Designing a minibinder for the copper chaperone PCu(A)C

The target is the copper chaperone PCu(A)C from Gammaproteobacteria.

Target sequence: MKKMIATILMAVTPLAFSAQLEISRTNVRANIPGSDNTAAYMLVDNVTKEDVRIIGAESDVSDFAELHSHKMDGDRMIMRHEKYIDVDAGESLRFAPNGYHVMLIGLKKRVKHGEQATITLKYDDGSSQAFKFDVIDPRKAAQ

Starting binder: MSEEERELSFKAQATTLTSGFADAGAESPEAGIEMFEKIAKILKKENERLQELFVEMVKKYVEDQ

A model of the two together, with the target as the first chain:
Amino acid sequence: MKKMIATILMAVTPLAFSAQLEISRTNVRANIPGSDNTAAYMLVDNVTKEDVRIIGAESDVSDFAELHSHKMDGDRMIMRHEKYIDVDAGESLRFAPNGYHVMLIGLKKRVKHGEQATITLKYDDGSSQAFKFDVIDPRKAAQ
Amino acid sequence: MSEEERELSFKAQATTLTSGFADAGAESPEAGIEMFEKIAKILKKENERLQELFVEMVKKYVEDQ
Repeated sequence: MKKMIATILMAVTPLAFSAQLEISRTNVRANIPGSDNTAAYMLVDNVTKEDVRIIGAESDVSDFAELHSHKMDGDRMIMRHEKYIDVDAGESLRFAPNGYHVMLIGLKKRVKHGEQATITLKYDDGSSQAFKFDVIDPRKAAQ
Repeated sequence: MSEEERELSFKAQATTLTSGFADAGAESPEAGIEMFEKIAKILKKENERLQELFVEMVKKYVEDQ
């Protein structure tokens, strides 16, 4: 009788792997006079064995957040709104002014050096991760 | 949504460019000047309206110190 256990296997669903990036060197640039927007930069490490596709962002300090890229190449430049940014398994990808960044659009208030903002990255599997970013004025952080 | 891939607003574009200027200037004044001149020159050829906004934004940024 007792043998029937069918083994409840609980199919232990493998716990779902929300995509999981490690983020460092985070900064949101302090408000630039004359602008209701600012940019955020970071170093992204995909420490998982799966490719991760970032498809969007949002932040508590702005009305919207978008994935943007900027390339300056010789005597030309191209700026784009990116629909997604891929970070392959094991890849390290730096967001920087001449590269990818999160643009925070419609700042709800000025963001000042020493404050914090939360930026949430959204992934194509429906999951998301929130990270705290320090607000940095490069002039003050330059030693 | 974005068909223009969204033509980015001139403010967002100028903000990104000013952020690059700020990084260069934090490394040295000379690097900042070089970055400013490079960007302004490209924009003068490609997008005079954005160039004007970028120049004004950098001026305000520098004066804000």

All structures and binding effects here come from a prediction model, not from laboratory tests.

1. Q: What does Met35→Tyr/Ile42→Gln do, where the binder's Met35 grazes target Met72 and Ile42 rests against Met72, Asp75, Arg76 and Met77? A: The predicted effect is negative, so the starting design remains the reference. Gln42 hydrogen-bonds to the Met77 backbone, but Tyr35 finds no stable partner and binder residues 38, 39 and 42 all leave Met72, a likely cost.

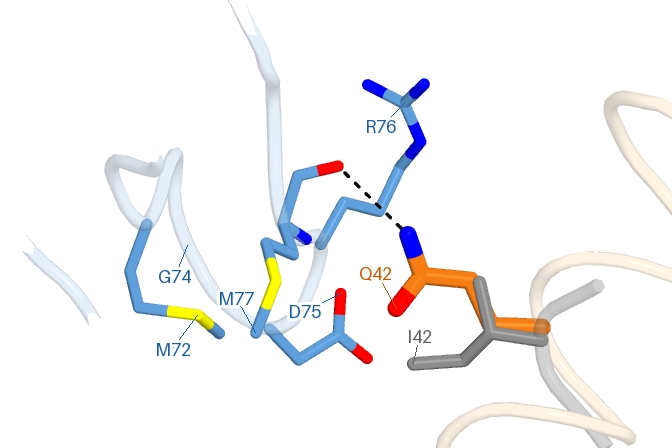
Ile42→Gln beside target Met72 and Met77, with the old side chain gray, the new one orange and target residues blue. Only one of the repeated predictions is pictured each time, with dashes for its possible hydrogen bonds; only those that persist from model to model count as bonds in the text.

2. Q: The binder's Ile39, in helix 2, touches target Met72 and Met77; what follows from Ile39→Asp? A: The predicted effect is strongly negative. No reliable binding arrangement emerges, probably because a charged group suits these greasy methionines poorly.

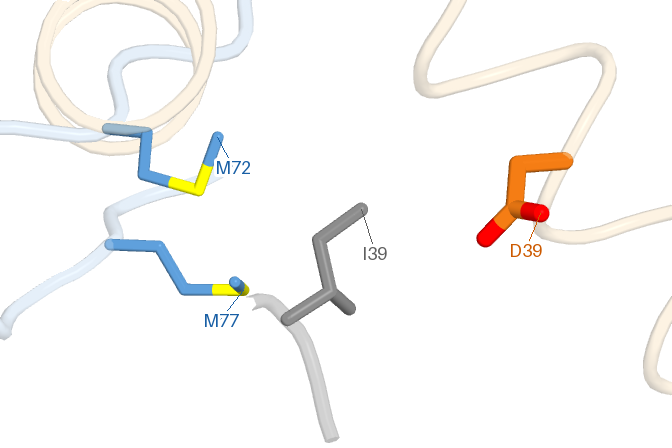
Ile39→Asp, overlaid on the reference pose, near target Met72 and Met77.

3. Q: What about Tyr61→His in helix 3, where the tyrosine contacts target Ile32 and Arg139 and hydrogen-bonds to the latter? A: Here the predicted effect is strongly negative. His61 only brushes target Pro33, suggesting the smaller ring cannot maintain the hold on Arg139.

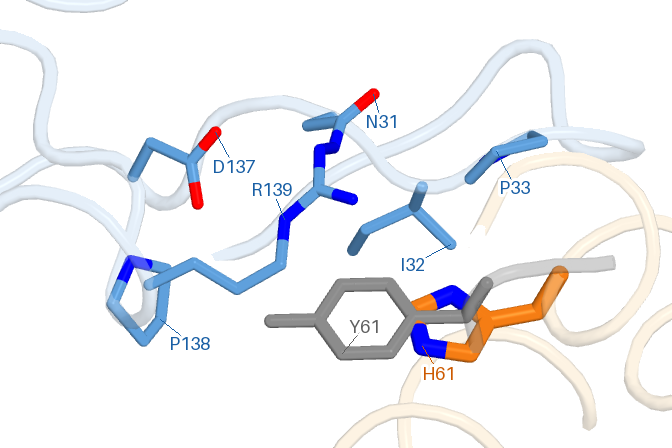
Tyr61→His near target Ile32, Pro33 and Arg139.

4. Q: How does Leu8→Lys/Thr16→Val fare, given that Leu8 has no lasting contact while Thr16 touches target His70 and hydrogen-bonds to His101? A: The predicted effect is neutral, and the reference stays. Lys8 skims target Asn37, and Val16 lies against His101 and Met103. Nonpolar contact may offset the lost hydrogen bond.

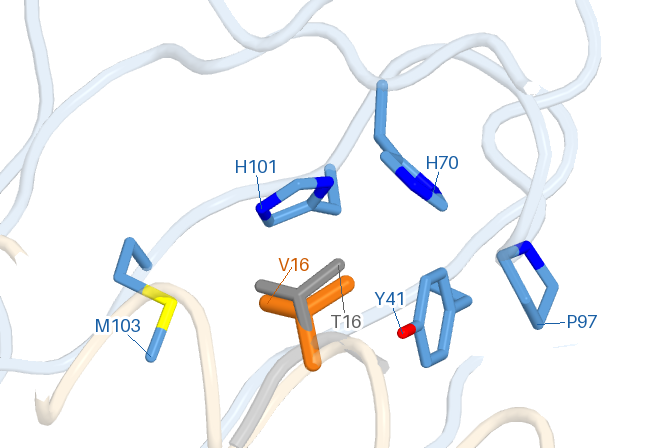
Thr16→Val among target His70, His101 and Met103.

5. Q: The binder's Asp23 forms a salt bridge with target Arg29; what does Asp23→Asn do? A: Its predicted effect is strongly negative. The model cannot place the binder with confidence. Asparagine has nearly the same shape, so the missing charge is the likely cause.

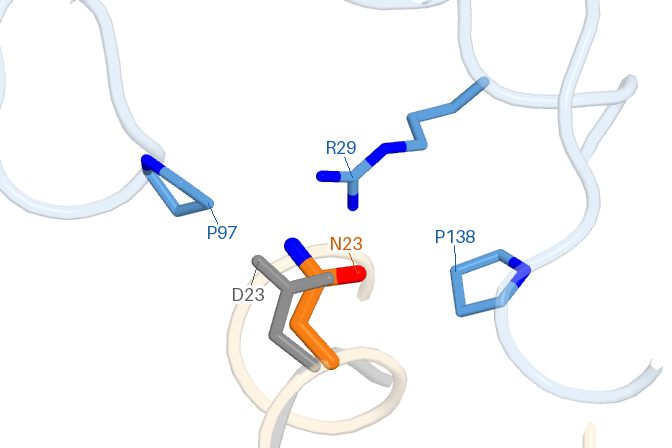
Asp23→Asn, overlaid on the reference pose, near target Arg29.

6. Q: What comes of Met57→Tyr, where the methionine in helix 3 lies against target loop residues Ile32 and Ser35? A: The predicted effect is positive, and this variant becomes the reference. Tyr57 keeps both partners, and binder Tyr61 gains a hydrogen bond to target Asp137. The rigid ring may seat the helix better, though contacts are also lost elsewhere.

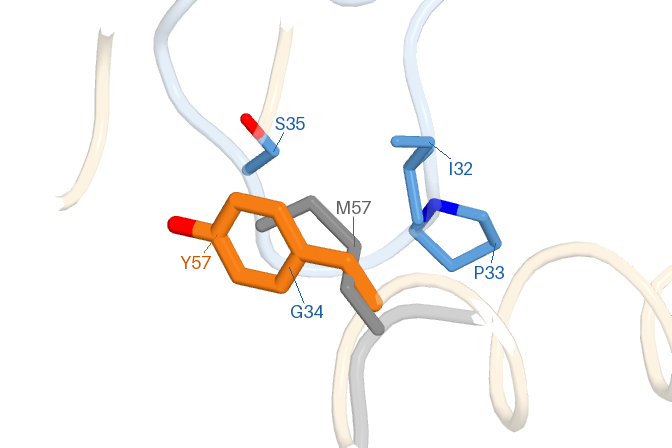
Met57→Tyr beside target Ile32 and Ser35.

7. Q: What of Asp23→Glu/Asp64→Glu, lengthening the acids that meet target Arg29 and Pro33, respectively? A: The predicted effect is strongly negative. Yet Glu23 keeps its salt bridge and reaches Pro97, while Glu64 pairs with Arg139. Binder Ser19 slips off target Tyr41 and Ile42 off Met72, but the contacts hardly explain so large a decline.

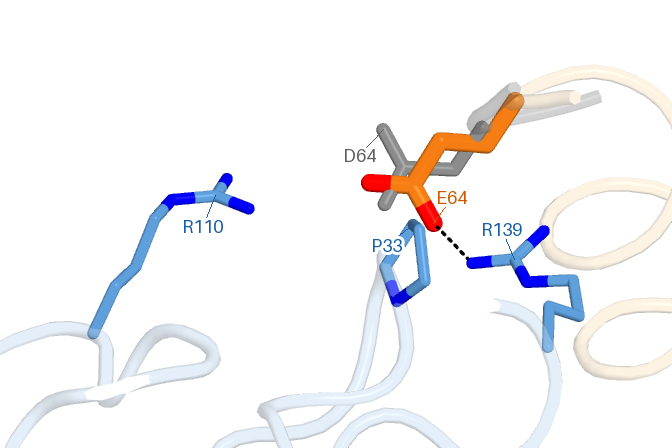
Asp64→Glu near target Pro33 and Arg139.

8. Q: Binder Tyr61 hydrogen-bonds to target Asp137 and Arg139, and Gln65 touches Arg139; how does Tyr61→Trp/Gln65→Tyr perform? A: A strongly negative effect is predicted. Trp61 covers target Ile32 and residues 137 to 139, and Tyr65 hydrogen-bonds to Gln143. Position 61 loses its side-chain hydrogen bonds, however, as it did with histidine, so the tyrosine hydroxyl may matter.

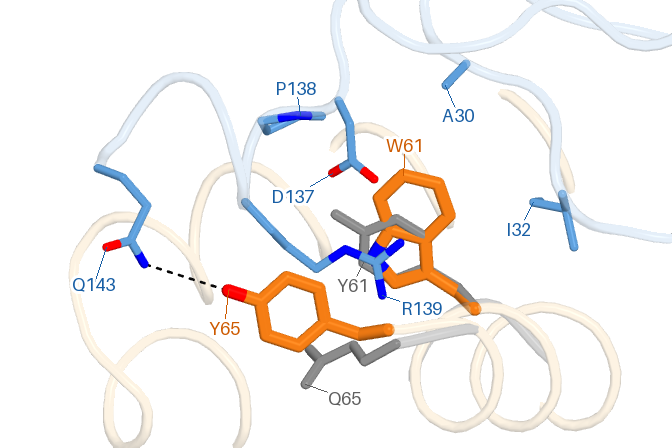
Tyr61→Trp/Gln65→Tyr around target Asp137, Arg139 and Gln143.

9. Q: What happens with Thr15→Ile/Ser19→Gly, whose original residues hydrogen-bond to target Ser35 and Tyr41, respectively? A: The predicted effect is strongly negative. No dependable pose is found. Both hydroxyls go and glycine may loosen helix 1, but the two substitutions cannot be separated.

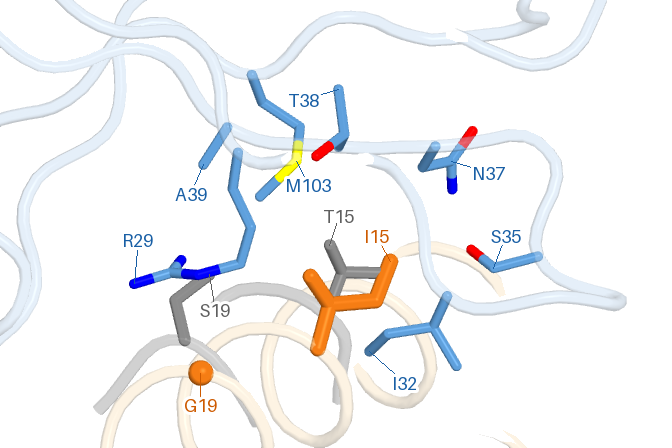
Thr15→Ile/Ser19→Gly near target Arg29, Ser35 and Thr38.

10. Q: And Ala22→Val/Leu43→Val, where Ala22 just reaches target Pro138 and Leu43 leans on Met77? A: For this pair the predicted effect is strongly negative. Val22 meets Pro138 more fully, but Val43 loses Met77. Shorter reach at 43 could be responsible, as could valine's modest liking for helices.

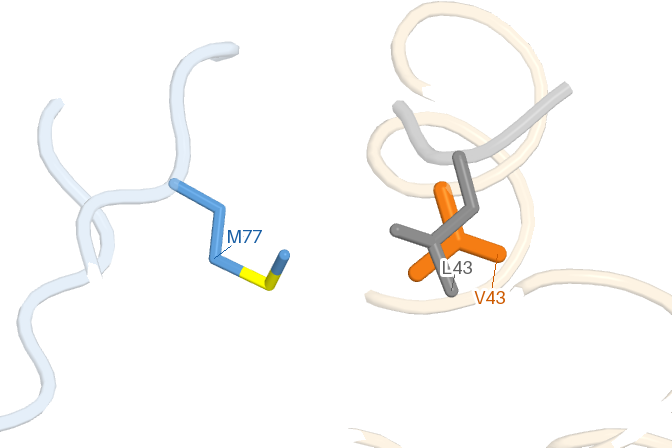
Leu43→Val beside target Met77.

11. Q: How does Thr16→Val/Glu46→Gln turn out, with Thr16 against target His70, Met79 and His101, and Glu46 at the fringe of Asp75, Arg76 and Met77? A: The predicted effect is positive, making this the new reference. Val16 contacts His70, His101 and Met103. Gln46 and binder Gln13 both hydrogen-bond to the Met77 backbone, and Gln13 also to His70. Since Val16 brought no gain alongside Lys8, Gln46 may be the contributor, perhaps by removing a charge near Asp75, but it is never tested alone.

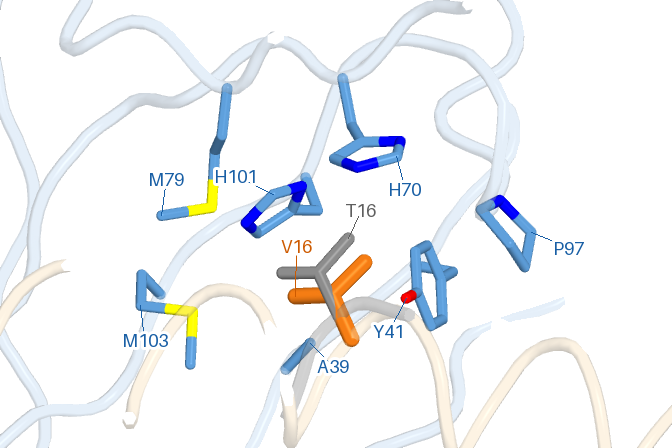
Thr16→Val among target His70, Met79, His101 and Met103.

12. Q: Binder Ala22 sits on target Pro138, and Ile42 on Met72, Arg76 and Met77; what does Ala22→Leu/Ile42→Phe bring? A: It brings a strongly negative predicted effect. Both larger residues keep those partners, and Phe42 adds Asp75, but binder Gln13 loses His70 and the Met77 backbone. The extra bulk may shift the helices.

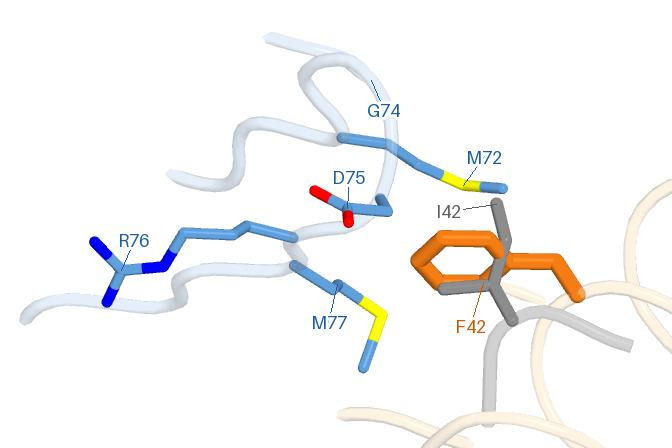
Ile42→Phe beside target Met72, Asp75, Arg76 and Met77.

13. Q: What is the effect of Glu3→Pro/Gln51→Pro, at two binder positions without persistent target contact? A: The predicted effect is negative. Neither proline engages the target, yet Gln13 again loses its hydrogen bonds. Proline lacks a backbone NH and may distort helix 1 or 3, acting at a distance.

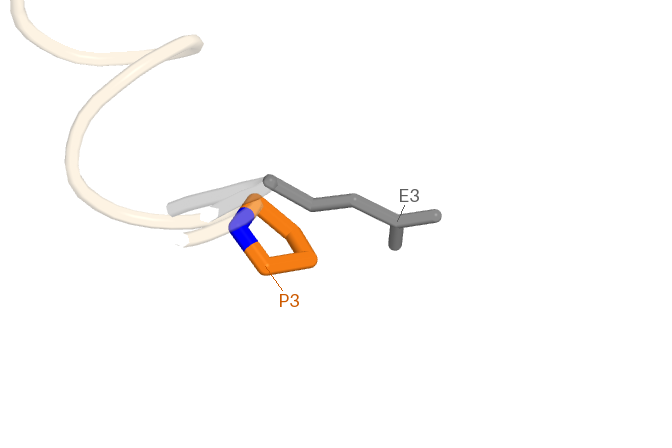
Glu3→Pro, with no target residue close enough to be drawn.

14. Q: The binder's Ser19 now only skirts target Arg29 and Ile32; what does Ser19→Tyr do? A: The predicted effect is strongly negative. Tyr19 contacts Arg29, Ile32, Thr38 and Ala39 and hydrogen-bonds to Thr38, but Gln13's hydrogen bonds disappear. The ring plausibly wedges helix 1 out of position.

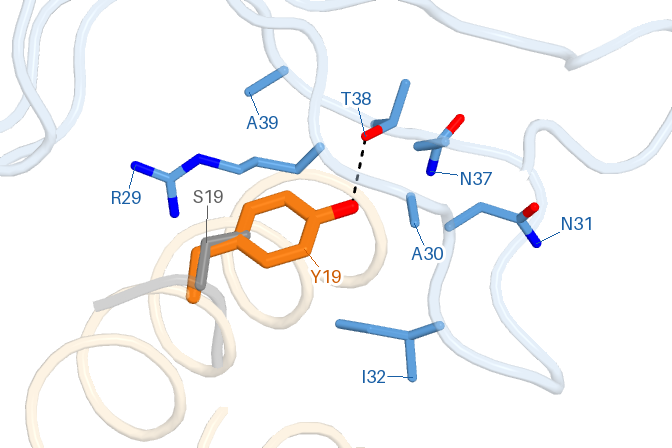
Ser19→Tyr among target Arg29, Ile32, Thr38 and Ala39.

15. Q: What results from Thr15→Val/Leu17→Val, where Thr15 hydrogen-bonds to target Ser35 and touches Met103, and Leu17 meets His70 and Met77? A: The predicted effect is neutral, leaving the reference in place. Val15 settles against Asn37 and Thr38, while Val17 scarcely reaches His70. A gain may cancel a loss, or both substitutions may simply be tolerated.

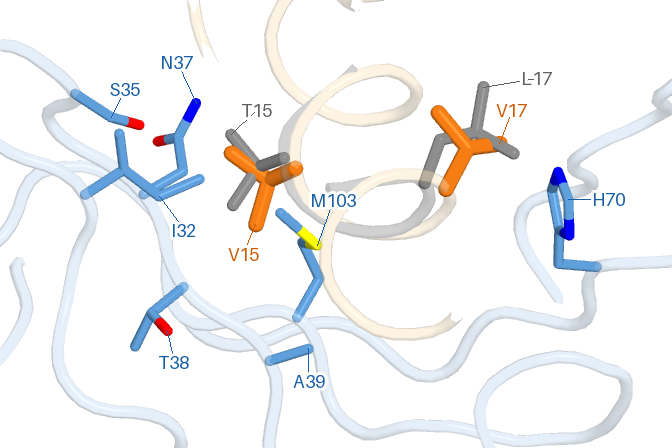
Thr15→Val/Leu17→Val near target Asn37, Thr38 and His70.

16. Q: What about Ala12→Leu/Thr15→Val, where both original residues touch target Met103 and Thr15 hydrogen-bonds to Ser35? A: The predicted effect is positive, and the variant takes over as the reference. Leu12 spans Asn37, Met103 and Ile105, while Val15 contacts Thr38 and Met103. Together they probably cover this largely hydrophobic patch better, though neither is tested alone.

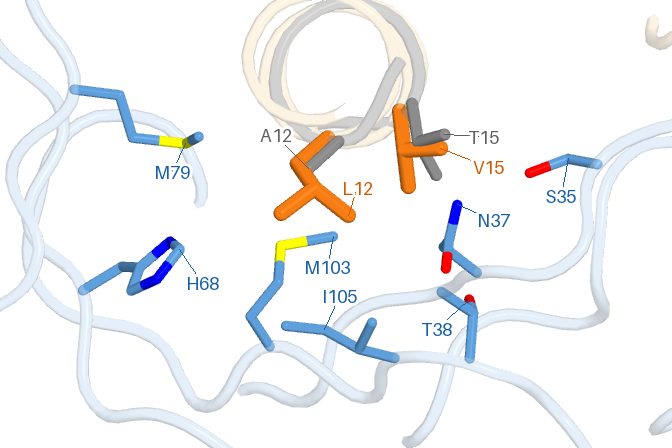
Ala12→Leu/Thr15→Val near target Thr38, Met103 and Ile105.

17. Q: Binder Gln13 hydrogen-bonds to target His70 and the Met77 backbone, and Lys60 lightly touches the loop from Ile32 to Gly34; what does Gln13→Met/Lys60→Glu do? A: The predicted effect is strongly negative. The binder adopts a different pose, with Met13 against Ile32 and Ser35 and Glu60 lacking a partner. Losing Gln13's hydrogen bonds may release it, although the charge reversal could contribute.

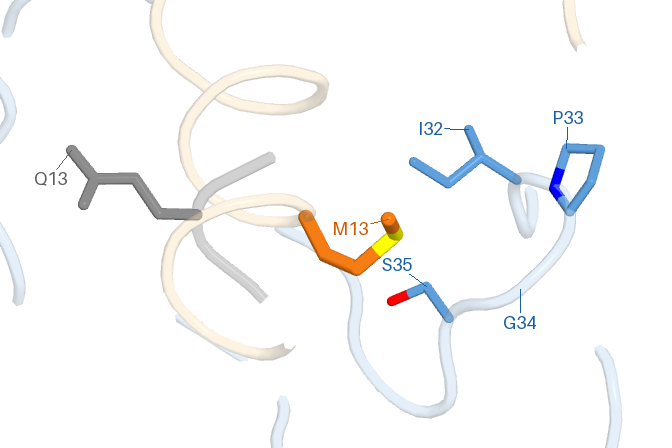
Gln13→Met near target Ile32 and Ser35, with the reference binder overlaid on the variant's pose.

The best design is variant 16, carrying Ala12→Leu/Thr15→Val/Thr16→Val/Glu46→Gln/Met57→Tyr. It is predicted to bind far better than the starting design, through a confidently modelled interface.

Final binder: MSEEERELSFKLQAVVLTSGFADAGAESPEAGIEMFEKIAKILKKQNERLQELFVEYVKKYVEDQ

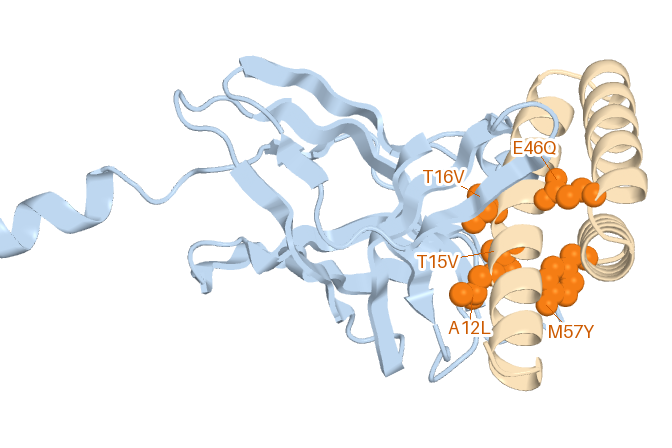
The final complex, with the target pale blue, the binder pale orange and side chains that differ from the start as orange spheres.

What does this target want from a binder? In helix 1, the predictions favor aliphatic Leu12, Val15 and Val16 around target Met103, with Gln13 hydrogen-bonding to His70 and the Met77 backbone. They also favor a small Ser19 beside target Tyr41, alanine at 22 against Pro138, and a charged Asp23 facing Arg29. In helix 2, they favor Ile39 and Ile42 against the target's methionines, and a neutral Gln46 at the Met77 backbone. In helix 3, they favor Tyr57 on target Ile32 and Tyr61 hydrogen-bonding to Asp137 and Arg139.

The predictions argue against an acid at binder position 39, loss of charge at 23, a large ring at 19 and histidine at 61. With less certainty, because the substitutions came in pairs, they discourage added bulk at 22 and 42, a shorter side chain at 43, longer acids at 23 and 64, replacing Gln13, and prolines in the helices.